# Side-chain changes in a minibinder against NADH:ubiquinone oxidoreductase subunit C

An arginine on a β-strand marked one edge of the binding site on the target, NADH:ubiquinone oxidoreductase subunit C from Bacillota. The site continued across a sheet to nearby loops and a helix. All structures and effects described here were predicted, and none was measured.

Target sequence: MNSTDLTEFLAQHFSEAVTDVSAPRERRVFGTVTAEKLVDVVAALREWGMAEIGTITGLDSGSHFELIYHMYNNEGLLLNLKVFIPREEPRIPTVSHIYPGVFLYERELMDMFGIVVDGTPPGRRYPLPDDWPEGNYPLRKDWKGFPEEGVKQDG

Starting binder sequence: MISYEDIKELVHKLLEKYSIEELHDIVDELIDKIIKGDPKYQDDEFRKQIFNMGDYLDSLEEQ

Modelled complex:
Amino acid sequence: MNSTDLTEFLAQHFSEAVTDVSAPRERRVFGTVTAEKLVDVVAALREWGMAEIGTITGLDSGSHFELIYHMYNNEGLLLNLKVFIPREEPRIPTVSHIYPGVFLYERELMDMFGIVVDGTPPGRRYPLPDDWPEGNYPLRKDWKGFPEEGVKQDG
Amino acid sequence: MISYEDIKELVHKLLEKYSIEELHDIVDELIDKIIKGDPKYQDDEFRKQIFNMGDYLDSLEEQ
């Protein structure tokens, strides 16, 4: 299965749910899905032949969060499936019932960005230590660290 | 743990020595090795770096 097969599959089955579909390189495909449609699209992609989610990336654009689900088959085809969510209510459903291996990646989103992942199994926080102060999300652009100790004295 | 911002910094350092097309080719080769299960390339942090280098390189070409 190649990038053309994947883009045709998405167009045939998810033309309204998955937008901005492109294949800028032979084995690299991009698409954007809403948080509301994520579970349905991910489930269909697994059944179609996407063997794994290799990792999940979060990034803070300043105005919103962008999530990237890096999915691939066993033949070298990579899909970067993107979700844009607002900063004020950052929420995404779990896909761990479809790909159990994402459990720790989803916890990383919660710890590092304060994104709520709905339906994730209970467990310890990860990767931050248990005593990490609440409301401190180290990968947000507006995080200033813990209270500043001082000001530079050169000025 | 490496952030997306750290990956942007790495890409810009590499662009001092390589063209964007050379980096794309390197990233594509490494993605292929990861996906095909080469045991040398299965470290979780390494995979995150490589997948996100590809994503960031593509975003630079949209500018």

The 63-residue binder met the arginine, target R28, with its second and third helices. Each variant was built on and compared with the reference, meaning the best design up to that point.

## E62→Q

Binder E62, at the end of helix 3, had no lasting contact with the target. E62→Q likely favored complex formation, according to the prediction, and was carried forward. The new amide hydrogen-bonded to target S22, and binder D55 came against target F30. Glutamine can donate a hydrogen bond where glutamate only accepts one, which may explain the gain.

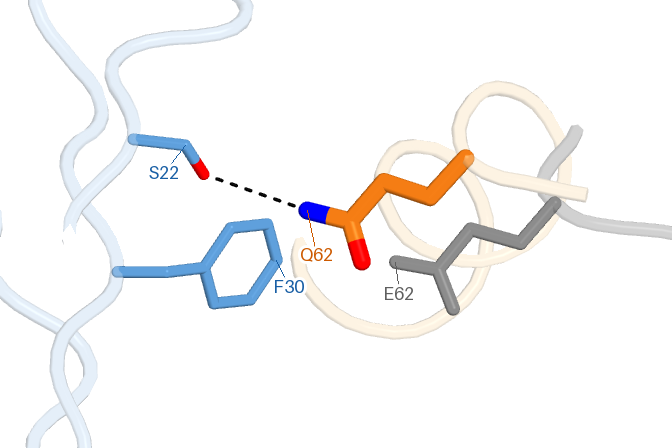
E62→Q near target S22 and F30, with the old side chain in gray, the new one in orange and target residues in blue. Each close-up shows one of several predicted models, with close polar atoms joined by dashes; the text follows the consensus of the predictions, so the two can differ.

## R47→W + F51→Y

In helix 3, binder R47 hydrogen-bonded to target Y105 and the backbone of target G54, while binder F51 lay against target G54, T55, H70, Y72 and L78. It would seem that R47→W + F51→Y left predicted affinity far lower. The binder could no longer be placed reliably. Lost arginine hydrogen bonds or added bulk at either position could have been responsible.

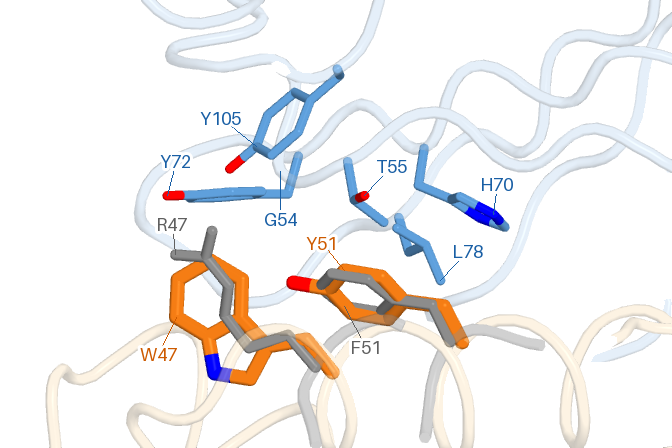
R47→W + F51→Y with target G54, T55, H70, Y72, L78 and Y105.

## Y4→F + E21→L

Binder Y4, in helix 1, rested on target L59, and binder E21, in helix 2, formed a salt bridge with target R25. The Y4→F + E21→L variant lost predicted affinity. F4 still met target L59, but L21 found no partner, and contacts around target R25 and R28 rearranged. The lost charge pair was a plausible cause, although the missing hydroxyl could also have mattered.

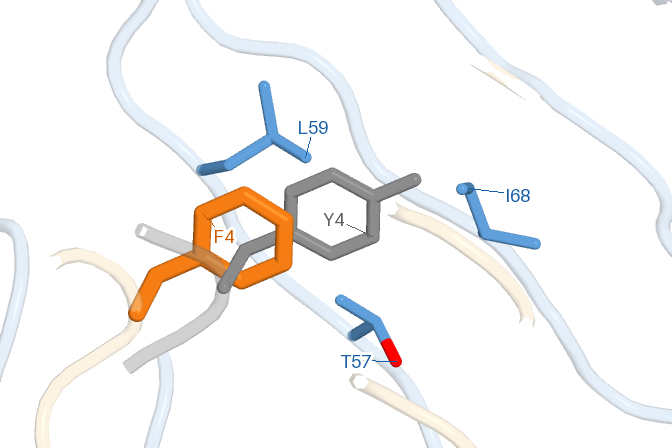
Y4→F with target T57, L59 and I68.

## I31→R + I35→L

In helix 2, binder I31 grazed target R28 and L78, and binder I35 sat against target Y72 and G76. In the prediction, I31→R + I35→L likely disfavored complex formation, and by a large margin. No dependable binding geometry emerged. A positive charge between an arginine and a leucine was probably unfavorable, but the change at position 35 may have contributed.

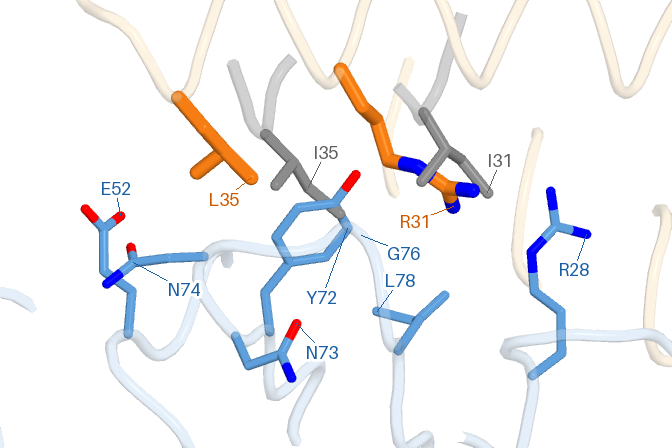
I31→R + I35→L with target R28, Y72, G76 and L78.

## V27→Q + D55→S

Binder V27, in helix 2, brushed target R28. Binder D55, in helix 3, touched target F30, hydrogen-bonded to N80 and formed a salt bridge with K82. It would seem that V27→Q + D55→S left predicted affinity about where it was, and the reference was kept. Q27 hydrogen-bonded to target R28, while S55 made only slight contact and salt bridges to target R25 were lost. Gains and losses may have cancelled.

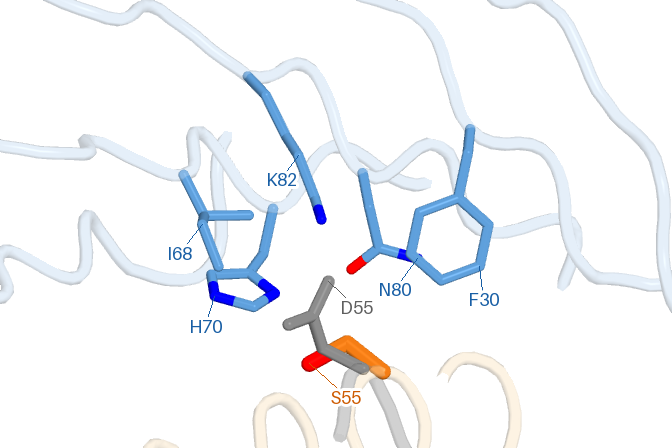
D55→S with target F30, N80 and K82.

## F51→N

Binder F51 covered the patch of sheet formed by target G54, T55, H70, Y72 and L78. The F51→N variant suffered a large loss of predicted affinity. Its position on the target became uncertain. A small polar amide presumably could not replace the broad nonpolar face of the ring.

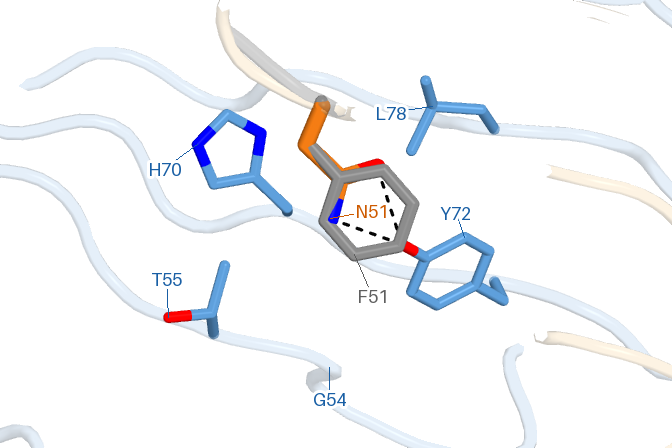
F51→N with target G54, T55, H70, Y72 and L78.

## H24→Q

Binder H24, in helix 2, leaned on target R25 and hydrogen-bonded to target R28. H24→Q likely favored complex formation, with a large predicted gain, and entered the reference. Q24 kept both interactions, while binder Y4 reached target T57 and binder I31 settled against target R28. A flexible, neutral amide may have fitted between the arginines more easily, though the contacts did not explain the size of the effect.

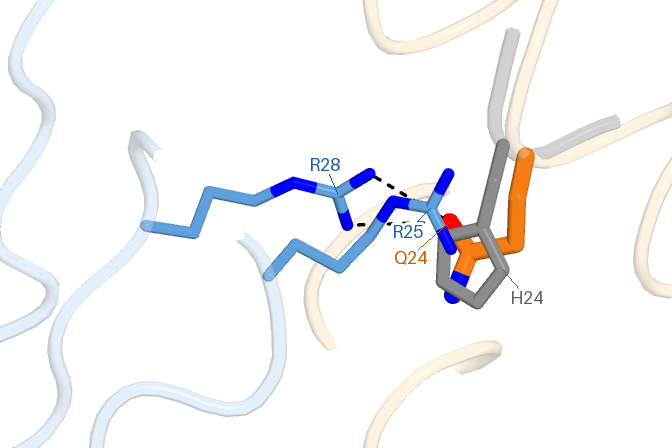
H24→Q with target R25 and R28.

## Y4→W

Binder Y4 now lay against target T57 and L59. It would seem that Y4→W left modelled affinity much lower. W4 retained only target L59, and binder D55 exchanged its salt bridge with target K82 for a hydrogen bond to N80. The larger ring may have shifted the binder on the sheet.

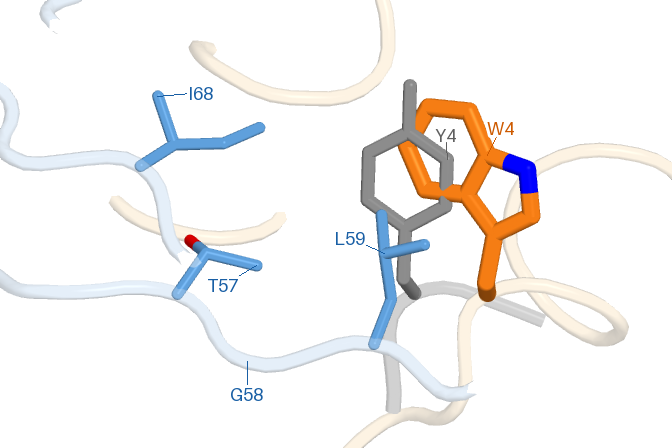
Y4→W with target T57, G58, L59 and I68.

## Q24→K + K48→L

Binder Q24 contacted target R25 and R28. Binder K48, in helix 3, touched target T55 and formed a salt bridge with E108. The Q24→K + K48→L variant lost a great deal of predicted affinity. K24 placed a positive charge beside target R25 and lacked the hydrogen bond to R28, while L48 only skimmed target T55, I56 and T57. Repulsion and the lost salt bridge could each have been costly.

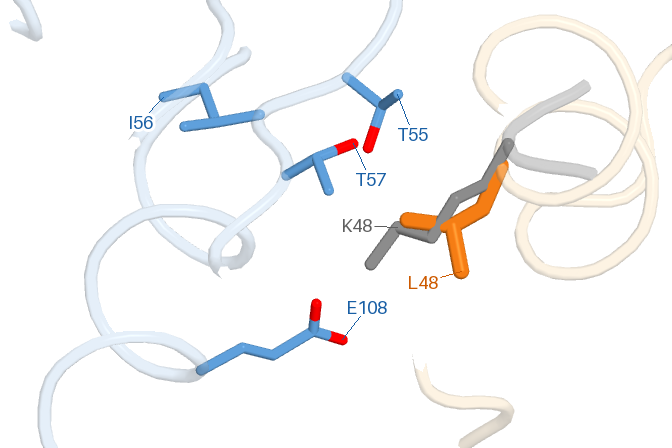
K48→L with target T55, I56, T57 and E108.

## K48→R + F51→I

Binder K48 paired with target E108, and binder F51 contacted target T55, H70, Y72 and L78. As modelled, K48→R + F51→I likely disfavored complex formation. R48 preserved the salt bridge and hydrogen-bonded to target T55 and the I56 backbone, but I51 reached only target H70 and L78. Reduced coverage of the sheet was the more probable cause, although the changes were not separated.

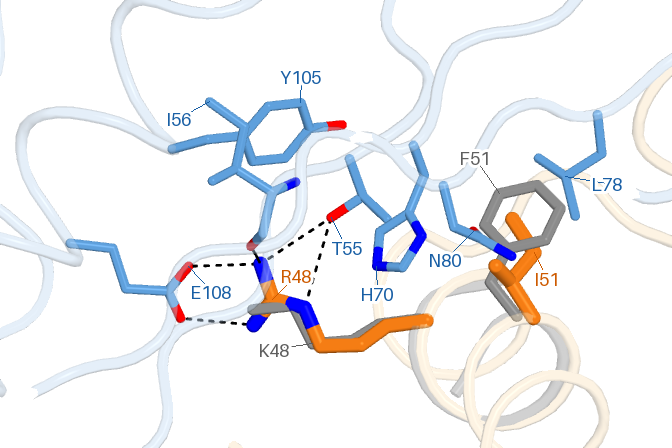
K48→R + F51→I with target T55, I56, H70, L78 and E108.

## D32→G + D58→E

Binder D32, in helix 2, formed a salt bridge with target R27. Binder D58, in helix 3, formed one with target R28 and touched P24 and F30. It would seem that D32→G + D58→E left predicted affinity higher, and both changes were retained. Both salt bridges disappeared, though E58 stayed against target P24 and F30. The backbone of binder Q24 gained a hydrogen bond to target R28, and binder K36 moved away from the like charge of target R27. These indirect adjustments may have outweighed the losses.

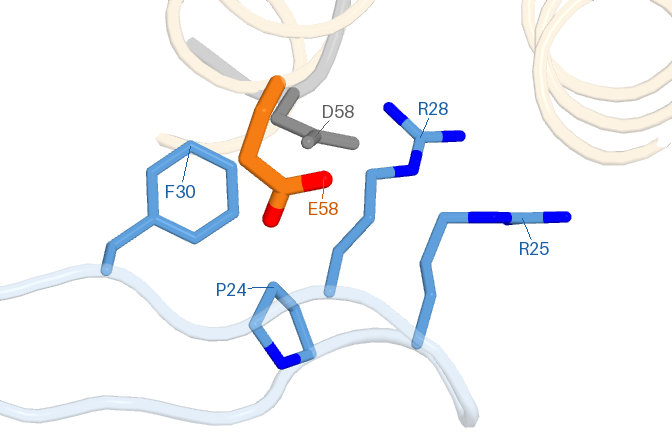
D58→E with target P24, R25, R28 and F30.

## I35→A + E58→M

Binder I35 contacted target Y72 and G76, and binder E58 contacted target P24 and F30. The I35→A + E58→M variant gained predicted affinity and became the reference. A35 still met target Y72, now joined by binder I34, and binder D44 hydrogen-bonded to target Y105. M58 spread across target P24, R25 and F30. The smaller residue may have let helix 2 settle closer, and methionine may have suited the proline and phenylalanine rings; neither could be credited alone.

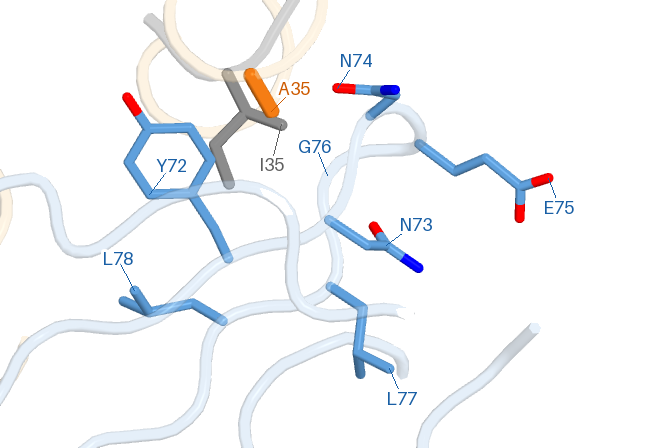
I35→A with target Y72, G76 and neighboring residues.

## I2→V + M58→D

Binder I2, in the N-terminal loop, had no persistent target contact, whereas binder M58 lay over target P24, R25 and F30. I2→V + M58→D likely disfavored formation of the modelled complex. V2 also made no lasting contact. D58 restored the salt bridge to target R28, but the hydrogen bond from the binder Q24 backbone to that arginine was lost. This suggested that nonpolar contact at position 58 was worth more than the charge pair.

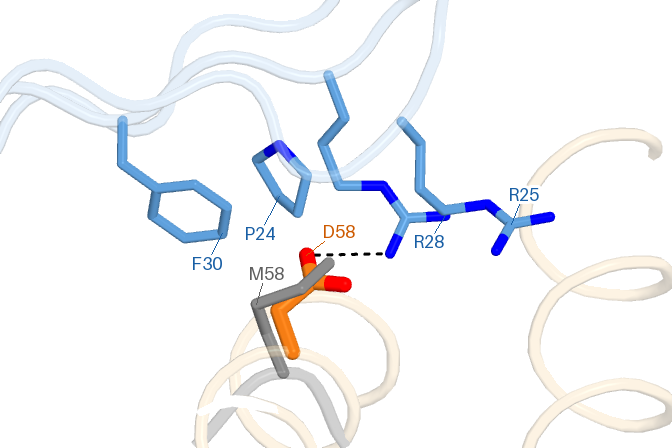
M58→D with target P24, R25, R28 and F30.

## F51→K

In the current reference, binder F51 sat against target G54, H70, Y72 and L78. It would seem that F51→K left predicted affinity far lower. The prediction gave no trustworthy placement for the binder. Lysine probably brought a poorly compensated charge to this patch and, like asparagine, lacked a flat face to cover it.

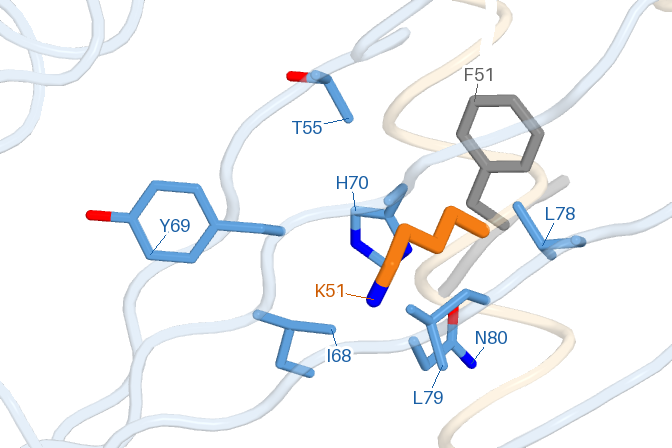
F51→K, overlaid on the earlier design's pose, with target T55, H70, L78 and nearby residues.

## A35→L

Binder A35 touched target Y72. The A35→L variant lost predicted affinity. L35 extended to target G76, L77 and L78, yet the links from binder I34 to target Y72, binder D44 to target Y105 and the binder Q24 backbone to target R28 all disappeared. The bulkier side chain may have propped helix 2 away from the target.

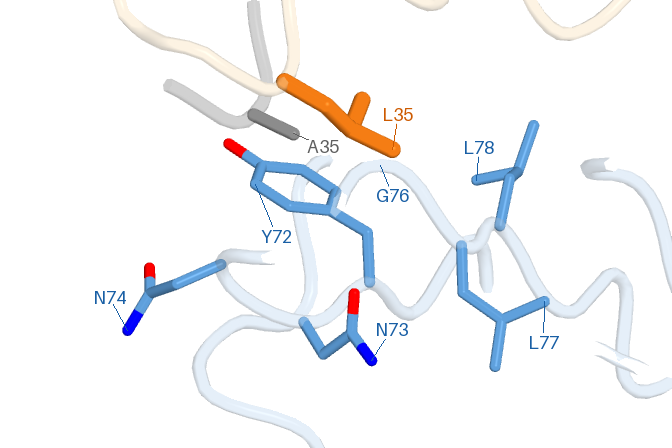
A35→L with target Y72, G76, L77 and L78.

## A35→G

The methyl group of binder A35 rested on target Y72. A35→G likely left complex formation unaffected in the prediction, and alanine was kept. G35 lay loosely along target Y72, N73, N74 and G76, while binder R47 traded its hydrogen bond to target Y72 for side-chain contact. Smallness apparently mattered more here than the methyl group itself.

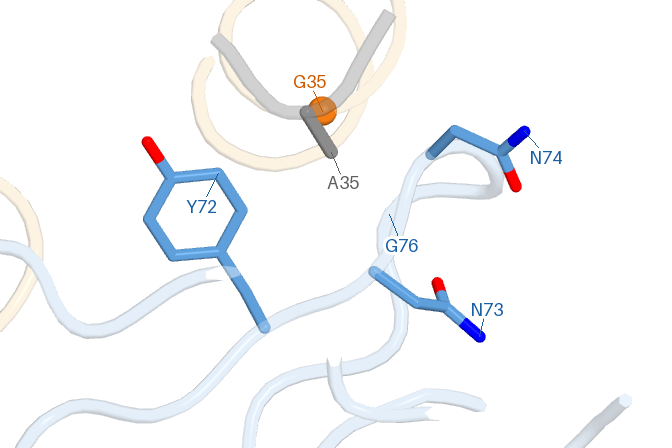
A35→G with target Y72, N73, N74 and G76.

## D44→P

Binder D44, at the start of helix 3, hydrogen-bonded to target Y105. It would seem that D44→P left predicted affinity essentially unchanged, and the reference stood. P44 only grazed target Y105, and binder R47 switched a hydrogen bond from target Y72 to the backbone of target G54. Proline is often tolerated in the first turn of a helix, and the aspartate's hydrogen bond appeared dispensable.

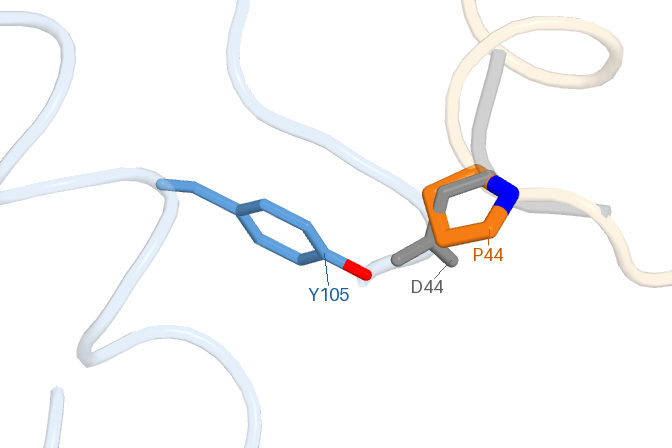
D44→P with target Y105.

## R47→E

Binder R47 lay against target G54 and hydrogen-bonded to target Y72 and Y105. The R47→E variant lost modelled affinity. E47 made only glancing contact with target G54, T55 and Y72. Shorter and oppositely charged, glutamate presumably could not span the two tyrosines as arginine had.

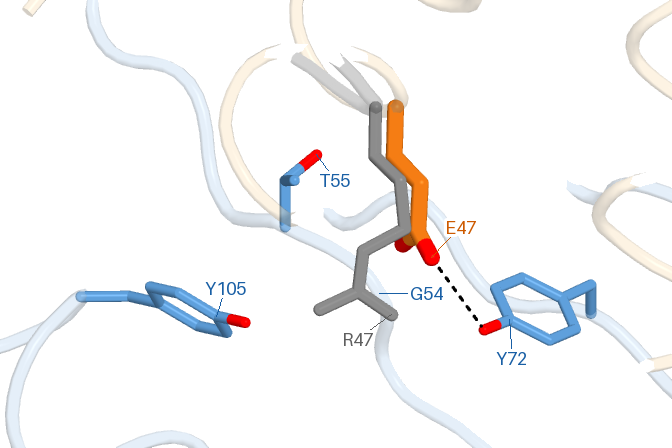
R47→E with target G54, T55, Y72 and Y105.

## I31→F + D55→F

Binder I31 contacted target R28, G76 and L78, and binder D55 paired with target K82 while lying near the like charge of E66. I31→F + D55→F likely disfavored complex formation, as computed. F31 kept only target L78, and F55 met target F30, I68 and N80 in place of the salt bridge. Hydrogen bonds from binder R47 to target Y105 and binder N52 to target H70 were lost. Either ring may have crowded the interface.

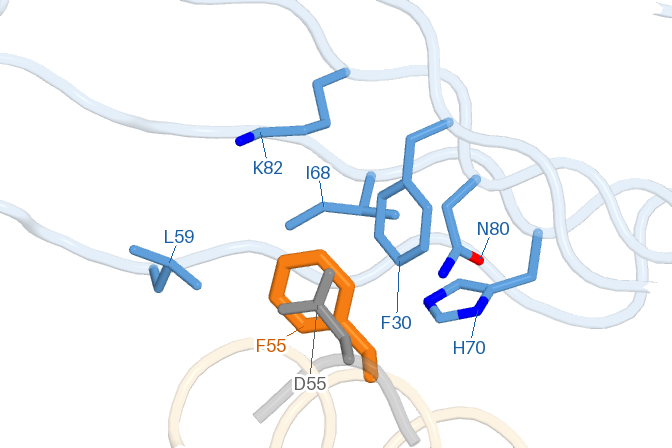
D55→F with target F30, I68, N80 and K82.

## The best design and what the target favored

The best design carried H24→Q + D32→G + I35→A + D58→M + E62→Q. It was predicted to bind far better than the starting binder, with a confidently modelled interface.

Final binder sequence: MISYEDIKELVHKLLEKYSIEELQDIVDELIGKIAKGDPKYQDDEFRKQIFNMGDYLMSLEQQ

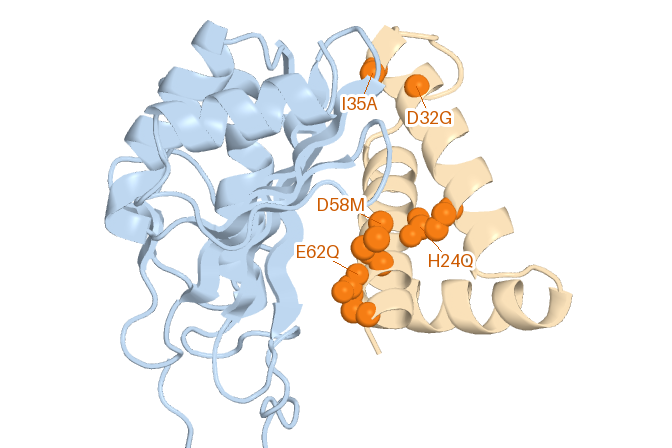
The whole final complex, with the target in pale blue, the binder in pale orange and side chains that differ from the start as orange spheres.

The predictions favored phenylalanine at binder position 51, over target G54, H70, Y72 and L78. Every variant that replaced it fared worse, with large losses for asparagine and lysine alone. Nearby, they favored binder R47 between target Y72 and Y105, and a positive residue at binder position 48 facing target E108. Tyrosine suited binder position 4, against target T57 and L59.

Beside target R25 and R28, the predictions favored a neutral amide at binder position 24, and the best design kept acidic residues at 21, 25 and 28. They also favored a small residue at binder position 35 and, on evidence from paired changes, isoleucine at 31 and methionine at 58. Binder position 44 tolerated proline.

The predictions argued against polar or charged residues at binder position 51, tryptophan at 4, leucine at 35 and glutamate at 47. Less directly, they argued against positive charge at 24 or 31, near the target's arginines.